The target is a copper chaperone-like protein from Leptospira, or possibly one domain of it. The binder, an antibody Fv, meets it at a site made up of a helix, a strand and nearby loops.

Target sequence: MKEIRLTVEGMTCLHCLKTIESALKEAGFTGKANLENREVVYYGKGTTEELSKVKETILKKGYKPE

Starting Fv: VH: EVQLVESGGGLVQPGGSLRLSCAASGFTFSNSEMHWVRQAPGKGLEWVASIYVPEGDTSYADSVKGRFTISADTSKNTAYLQMNSLRAEDTAVYYCARLGGYFYPDIGGYFDYWGQGTLVTVSS VL: DIQMTQSPSSLSASVGDRVTITCRASQSISRFLAWYQQKPGKAPKLLIYSATTLQSGVPSRFSGSRSGTDFTLTISSLQPEDFATYYCQQSNTYSFTFGQGTKVEIK

Backbone model:
């Protein structure tokens, strides 16, 4: 397992941060969000398929993953 | 006038359970983010748990995950902390607090109102 | 977790002194830092949020500043009611962490 980082446009407040963390948890990921750099960190295998699922989860909540 | 009043603290044996209450008044509880922060005797502050009351979204410190449950009852303007499988290291004054800044971009979060605290002692 | 390290752990000062307390974050937290005052037997009281913004009703002798990951609380002229313990708190991540506290005592 390794640390995977995504920049998330629009994650500017604590509510935004909690919305994204909760959505990732429901999708089966352990993620931590940072306000300072608009970054989400999750632990996984780092496969393209896994990353696409994480990005889709974030996008569905109205935020723009990198 | 914003008021937060904790209750439910007391003496409990290791492995026991206790439920704390935080009665809120003077603000719209149903739109708030409520937190528990604890302080072991003679020690610093440790964040414990949060609930965003409108959506029921919760978060927990690793030290209490799986043992504590935060909840809210909007009909009573009250937040709760259910504490199970209590340990000696859970001995503390437990404060409830309201989080400010939750919706504001680039402000961060801060606890603008606190209750008086309720003491939980876990001892054999 | 983001560790918040306060210094000093305690200090002794006289009424009228300029007091400076430092809080260092273990990583960048932008300006997402708050300062609290706590007197014995009482709940913490918010002084400053967003590193530099004074909470309503807090005397102007309190100020906050930031340089990188170092944050400073300054009391320009210490008053008798300012003898207390001071805590910083980060909110860059949602598992908010506090510094260990700085006790300000009467010399």
């Amino acid at each position: 397992m390794k640390e995977i980082r995504l920049t998330v446009e629009g994650m500017t407040c604590l509510h935004c941060l909690k919305t994204i963390e909760s959505a990732l948890k429901e999708a089966g990921f352990t993620g931590k969000a940072n306000l300072e750099n608009r970054e989400v960190v999750y632990y996984g295998k780092g496969t393209t398929e896994e990353l696409s699922k994480v990005k889709e989860t974030i996008l569905k909540k109205g935020y723009k993953p990198e | 006038e914003v008021q937060l009043v904790e209750s439910g603290g007391g003496l409990v044996q290791p492995g026991g359970s206790l439920r704390l209450s935080c009665a809120a008044s003077g603000f719209t509880f149903s739109n708030s983010e409520m937190h528990w922060v604890r302080q072991a005797p003679g020690k610093g502050l440790e964040w414990v748990a949060s609930i965003y009351v409108p959506e029921g979204d919760t978060s927990y410190a690793d030290s209490v995950k799986g043992r504590f449950t935060i909840s809210a009852d909007t009909s009573k303007n009250t937040a709760y902390l259910q504490m199970n499988s209590l340990r000696a290291e859970d001995t503390a004054v437990y404060y409830c607090a309201r989080l400010g800044g939750y919706f504001y971009p680039d402000i961060g979060g801060y606890f603008d109102y606190w209750g008086q605290g309720t003491l939980v002692t876990v001892s054999s | 977790d983001i560790q918040m390290t306060q210094s000093p752990s305690s200090l002794s000062a006289s009424v009228g002194d300029r007091v400076t307390i430092t809080c260092r974050a273990s990583q960048s937290i932008s300006r997402f830092l708050a300062w609290y005052q706590q007197k014995p037997g009482k709940a913490p009281k918010l002084l400053i949020y967003s590193a530099t913004t004074l909470q309503s009703g807090v005397p102007s002798r309190f100020s906050g500043s930031r340089s990188g990951t170092d944050f400073t609380l300054t009391i320009s002229s210490l008053q008798p009611e300012d003898f207390a313990t001071y805590y910083c708190q980060q909110s860059n991540t949602y598992s908010f962490t506090f510094g260990q506290g700085t006790k300000v005592e009467i010399k």

The helix presents Leu14, His15, Lys18 and Ser22, the strand Lys32 and Asn34, and the loops Thr12, Cys13, Leu35 and Glu36. Binder residues are marked VH or VL and numbered sequentially along each chain; unmarked residues are the target's. All structures and binding changes here come from computer modelling, not measurement. Each mutant is compared with the parent sequence, the best design up to that point.

What happens with VH P105I, VH D106Y and VL F32E together? VH Pro105 grazes Thr12 and Cys13, VH Asp106 makes a backbone hydrogen bond with Thr12 and a salt bridge with Arg38, and VL Phe32 rests against Leu35.

Prediction: The mutant scores far below the parent sequence and has no reliable pose. Losing the salt bridge or placing a charge beside Leu35 could hurt, but the edits cannot be separated.

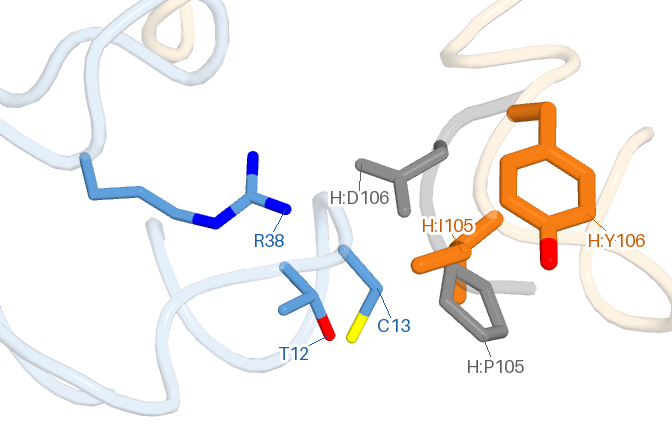
VH D106Y and P105I are overlaid on the parent's pose near Thr12, Cys13 and Arg38, with old side chains gray, new ones orange and target residues blue. In every panel, a dashed line is a polar contact in that particular model; a bond that most other predictions lack is treated as absent in the text.

How does VH Y52L fare? VH Tyr52, in CDR-H2, lies against His15.

Prediction: Binding is essentially unchanged, and the parent sequence stays. The leucine only brushes His15, and VL Ser28 stops packing against Glu36. The aromatic ring seems dispensable here.

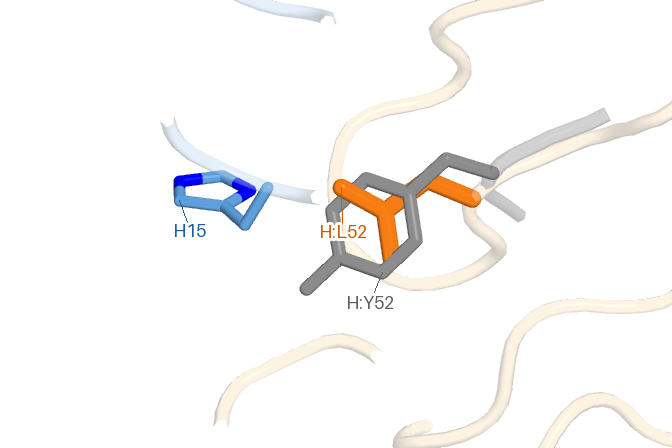
VH Y52L is shown beside His15.

What about VH D106N? VH Asp106 pairs its charge with Arg38 and its backbone with Thr12.

Prediction: The edit is predicted to diminish binding sharply, leaving no dependable pose. Asparagine is similar in shape but neutral, so the salt bridge may matter in this particular sequence.

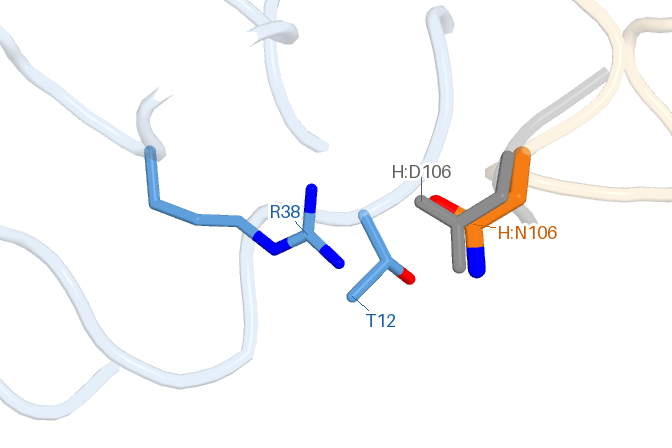
VH D106N is overlaid on the parent's pose near Thr12 and Arg38.

What follows from VH Y102N, VL N92R and VL Y94Q? VH Tyr102 lies against Leu14 and His15 and hydrogen-bonds to their backbone. VL Asn92 hydrogen-bonds to Asn34 and the backbone of Leu35 and Glu36, while VL Tyr94 leans on Lys18.

Prediction: This mutant comes out far behind, and the model cannot place it with confidence. Removing two aromatic surfaces and a compact hydrogen-bonding side chain offers several possible causes.

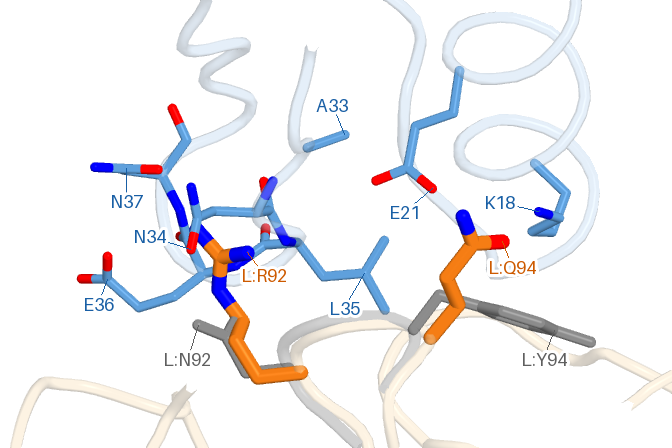
VL N92R and Y94Q are overlaid on the parent's pose near Lys18, Asn34, Leu35 and Glu36.

And VL N92I alone? VL Asn92 hydrogen-bonds along the stretch from Asn34 to Glu36.

Prediction: The complex is predicted to be greatly destabilized, with no trustworthy pose. Isoleucine is about the same size but has no side-chain hydrogen-bonding groups, which this polar patch probably needs.

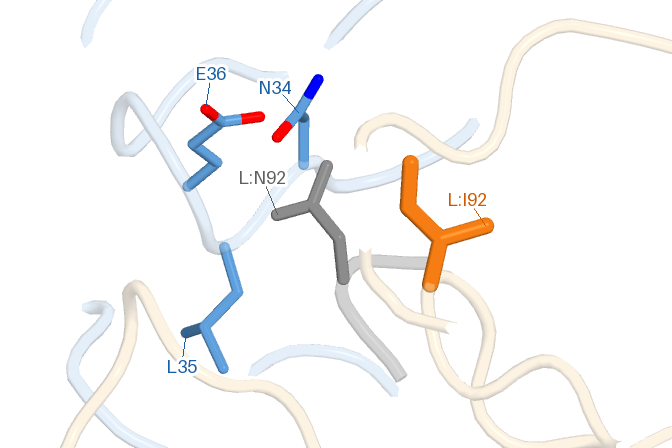
VL N92I is shown with Asn34, Leu35 and Glu36.

What does VH P105V do? VH Pro105, in CDR-H3, makes only light contact with Thr12 and Cys13.

Prediction: It scores far below the parent sequence, and its placement is uncertain. Such light contacts do not explain the loss; proline's rigid ring may instead hold the loop in shape.

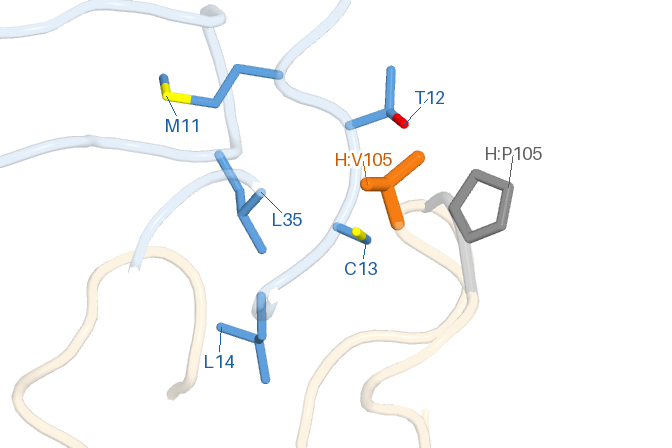
VH P105V is overlaid on the parent's pose near Thr12, Cys13 and Leu14.

How do VH E33D, F103T and D106N fare together? VH Glu33 has no steady target contact, VH Phe103 rests on His15, and VH Asp106 engages Thr12 and Arg38.

Prediction: The combination is predicted to boost binding and becomes the parent sequence. VH Asp33 still lacks steady contact, VH Thr103 skims Cys13 and His15, and VH Asn106 keeps the Thr12 backbone bond without the salt bridge. These contacts do not explain the gain. Since VH D106N alone scores so poorly, one or both companion edits apparently change what the loop tolerates.

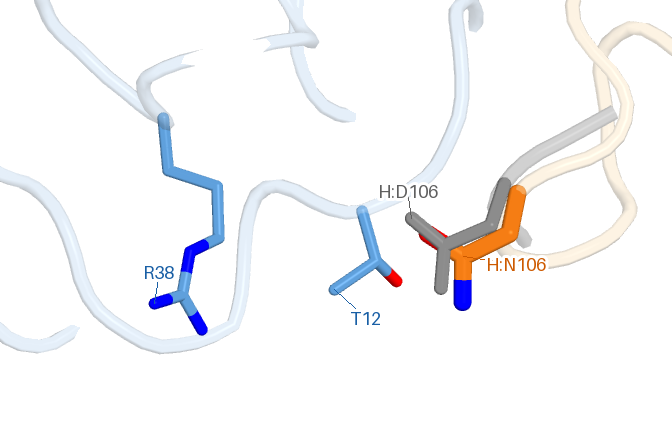
VH D106N is shown with Thr12 and Arg38.

What is the effect of VL I29L, S91G and F96L? VL Ile29 grazes Glu36, VL Ser91 grazes Leu14 and Leu35, and VL Phe96 sits against Leu14.

Prediction: The mutant falls far behind, without a credible pose. Less cover for Leu14 or a looser CDR-L3 could be responsible, though no edit is isolated.

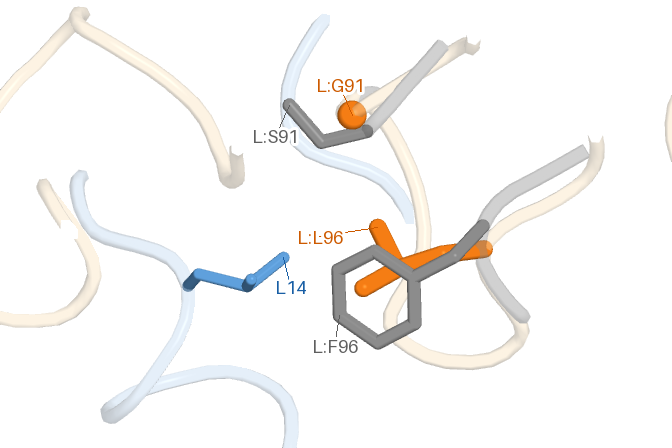
VL S91G and F96L are shown near Leu14.

Where does VH D57H lead? VH Asp57 forms a salt bridge with Lys18 and a hydrogen bond to Ser22.

Prediction: It scores below the parent sequence. The histidine contacts Ser22 and hydrogen-bonds to Lys18 through its backbone, while VH Ser50 gains a bond to Lys18 and VL Tyr94 reaches Leu14. These additions apparently fail to make up for removing a negative charge near the lysine.

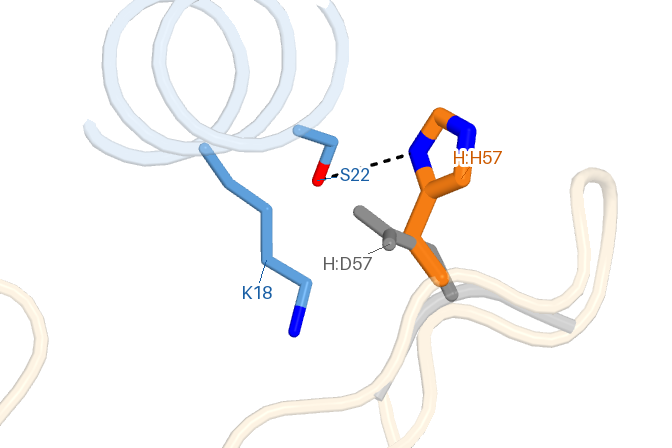
VH D57H is shown with Lys18 and Ser22.

What about VH Y52V, VH Y102L and VL F32N? VH Tyr52 touches His15, VH Tyr102 covers Leu14 and His15, and VL Phe32 covers Leu35.

Prediction: Modelled binding is greatly diminished, and no clear pose emerges. Three rings disappear at once, plausibly stripping too much packing surface from the interface.

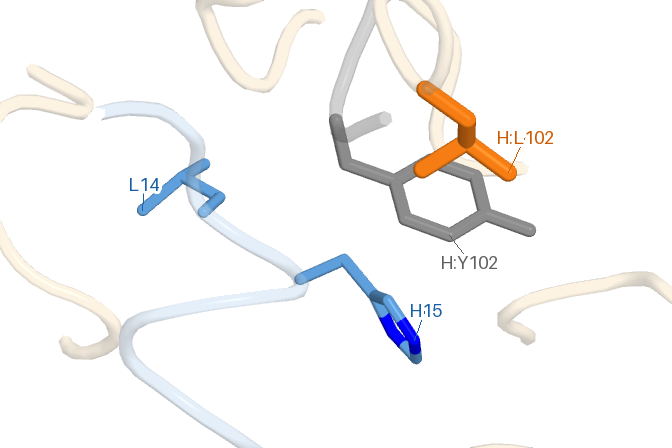
VH Y102L is overlaid on the parent's pose near Leu14 and His15.

How do VH T103G, VH G108F and VL S91D compare? VH Thr103 skims Cys13 and His15, while VH Gly108 and VL Ser91 each lightly touch Leu14 and Leu35.

Prediction: They come out far behind, with the pose unresolved. A bulky ring may crowd the two leucines, or a charge may be poorly accommodated beside them.

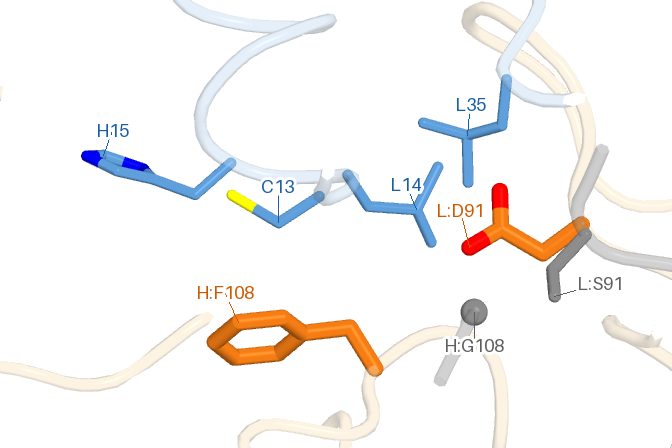
VL S91D and VH G108F are overlaid on the parent's pose near Leu14 and Leu35.

What does VH Y52L do in the current parent sequence? VH Tyr52 still lies against His15.

Prediction: The edit is predicted to stabilize the complex and is carried forward. The leucine nestles against both His15 and Lys18. VH Glu55 gains a hydrogen bond to His15, VL Tyr94 reaches Leu14, and VH Asp57 packs against Ser22 but loses its Lys18 salt bridge. The smaller side chain may let CDR-H2 settle against the helix. Given its earlier neutral result, the benefit seems to depend on the edits adopted since.

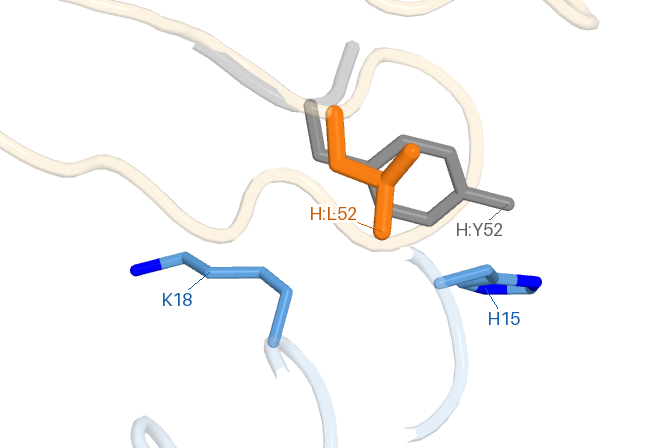
VH Y52L is shown with His15 and Lys18.

What comes of VH S59Y, VH N106I and VL S95W? VH Ser59 hydrogen-bonds to Lys18, VH Asn106 bonds backbone to backbone with Thr12, and VL Ser95 brushes Lys32.

Prediction: The mutant scores far below the parent sequence and cannot be reliably positioned. Large rings replacing two serines may cause crowding, and isoleucine may distort CDR-H3.

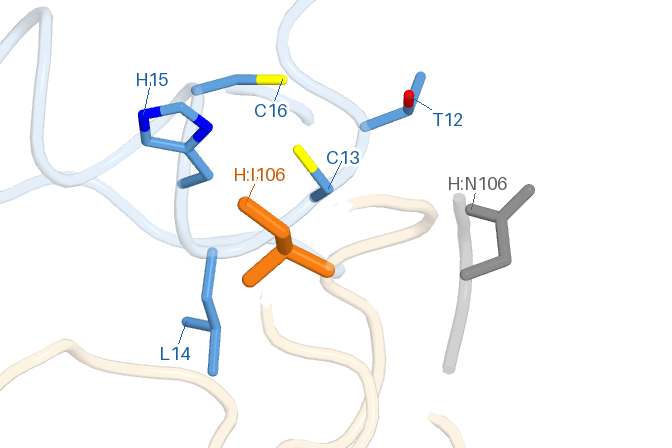
VH N106I is overlaid on the parent's pose near Thr12, Cys13 and Leu14.

How does VH Y102R fare? VH Tyr102 meets Leu14 and His15 through both packing and backbone hydrogen bonds.

Prediction: Binding is predicted to drop steeply, and the pose is uncertain. A flexible, charged arginine is probably a poor substitute for a flat ring against these residues.

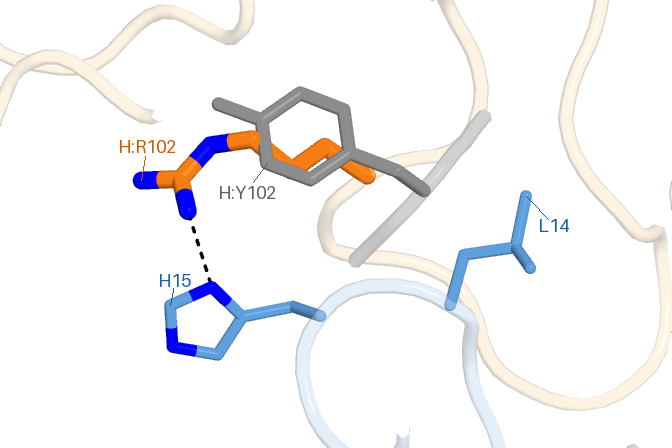
VH Y102R is shown with Leu14 and His15.

What about VL F32I? VL Phe32, in CDR-L1, rests against Leu35.

Prediction: This edit comes out far behind, even though the isoleucine still contacts Leu35. The contacts alone do not explain it, but the ring may fill the space better than a branched side chain.

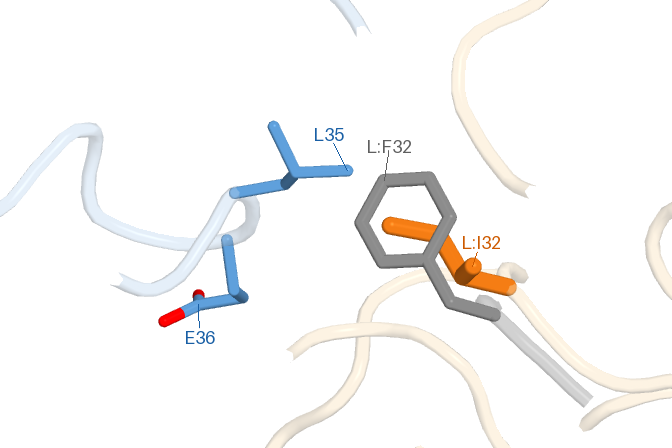
VL F32I is shown with Leu35 and Glu36.

What happens with VH Y102G, VH G108P and VL Y94L? VH Tyr102 covers Leu14 and His15, VH Gly108 grazes Leu14 and Leu35, and VL Tyr94 spans Leu14 and Lys18.

Prediction: The set is predicted to destabilize the complex severely, yielding no convincing pose. Leu14 loses two aromatic neighbours, and proline could also bend CDR-H3 out of shape.

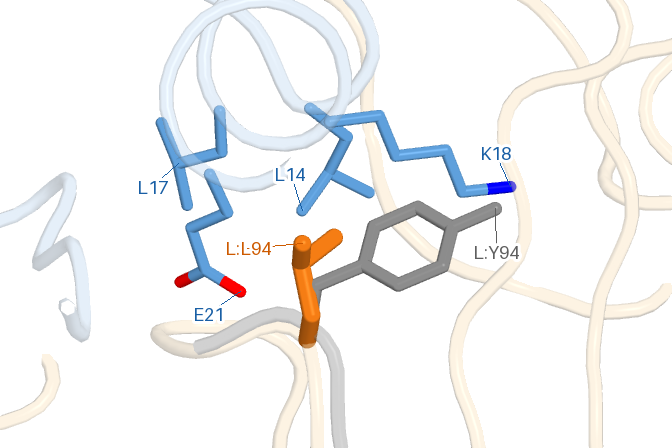
VL Y94L is shown with Leu14, Leu17, Lys18 and Glu21.

What do VH L99I, T103I and P105V do together? All three positions make faint contacts: VH Leu99 with Leu14, VH Thr103 with Cys13 and His15, and VH Pro105 with Thr12 and Cys13.

Prediction: The mutant scores far lower and lacks a dependable pose. VH P105V is a likely contributor, having fared as badly alone in the starting design.

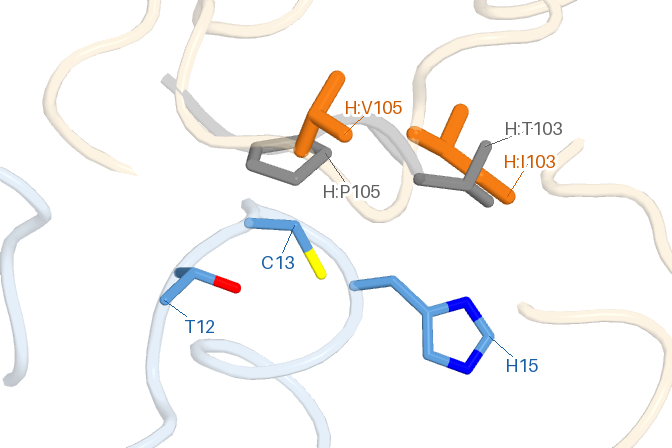
VH T103I and P105V are shown near Thr12, Cys13 and His15.

And VH L52E? VH Leu52 sits against His15 and Lys18.

Prediction: It is predicted to diminish binding greatly. The glutamate hydrogen-bonds to His15, and VL Asn92 gains a bond to Asn34. However, VH Glu55 loses its His15 bond, VH Asp57 its packing on Ser22, and VL Thr93 its packing on Asn34. Another acid near VH Glu55 and VH Asp57 may repel them, and nonpolar packing seems worth more here than a hydrogen bond.

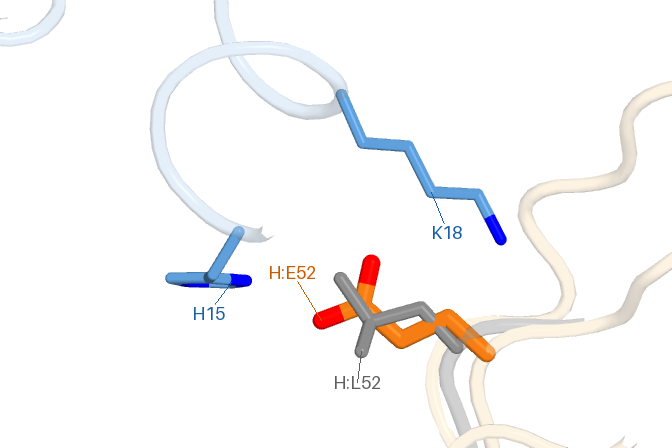
VH L52E is shown with His15 and Lys18.

The best design overall carries VH E33D, Y52L, F103T and D106N, with VL unchanged. It scores far above the starting Fv, although its predicted interface is only moderately confident.

Final Fv: VH: EVQLVESGGGLVQPGGSLRLSCAASGFTFSNSDMHWVRQAPGKGLEWVASILVPEGDTSYADSVKGRFTISADTSKNTAYLQMNSLRAEDTAVYYCARLGGYTYPNIGGYFDYWGQGTLVTVSS VL: DIQMTQSPSSLSASVGDRVTITCRASQSISRFLAWYQQKPGKAPKLLIYSATTLQSGVPSRFSGSRSGTDFTLTISSLQPEDFATYYCQQSNTYSFTFGQGTKVEIK

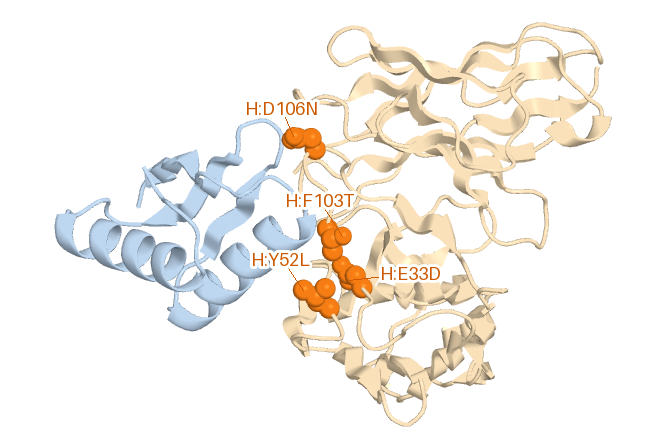
The final complex is shown with the target pale blue, the binder pale orange and side chains that differ from the start as orange spheres.

Along the target's helix, the predictions favor aromatic cover for Leu14 and His15. VH Tyr102 has support from a single-edit mutant, whereas VL Tyr94 and VL Phe96 are changed only in combinations. Against His15 and Lys18 they favor leucine at VH 52, with polar partners nearby: VH Glu55 for His15, VH Ser59 and the VH Thr58 backbone for Lys18, and VH Asp57 beside Ser22.

At the target's loops, they favor the ring of VL Phe32 on Leu35 and the compact amide of VL Asn92 for hydrogen bonds around Leu35 and Glu36. Near Thr12, they favor keeping VH Pro105 and the backbone bond from VH 106, where asparagine scores well only in the company of VH Asp33 and VH Thr103.

The predictions argue against adding charge at VH 52 or VH 102, putting histidine at VH 57, and using branched aliphatic side chains at VL 32, VL 92 or VH 105.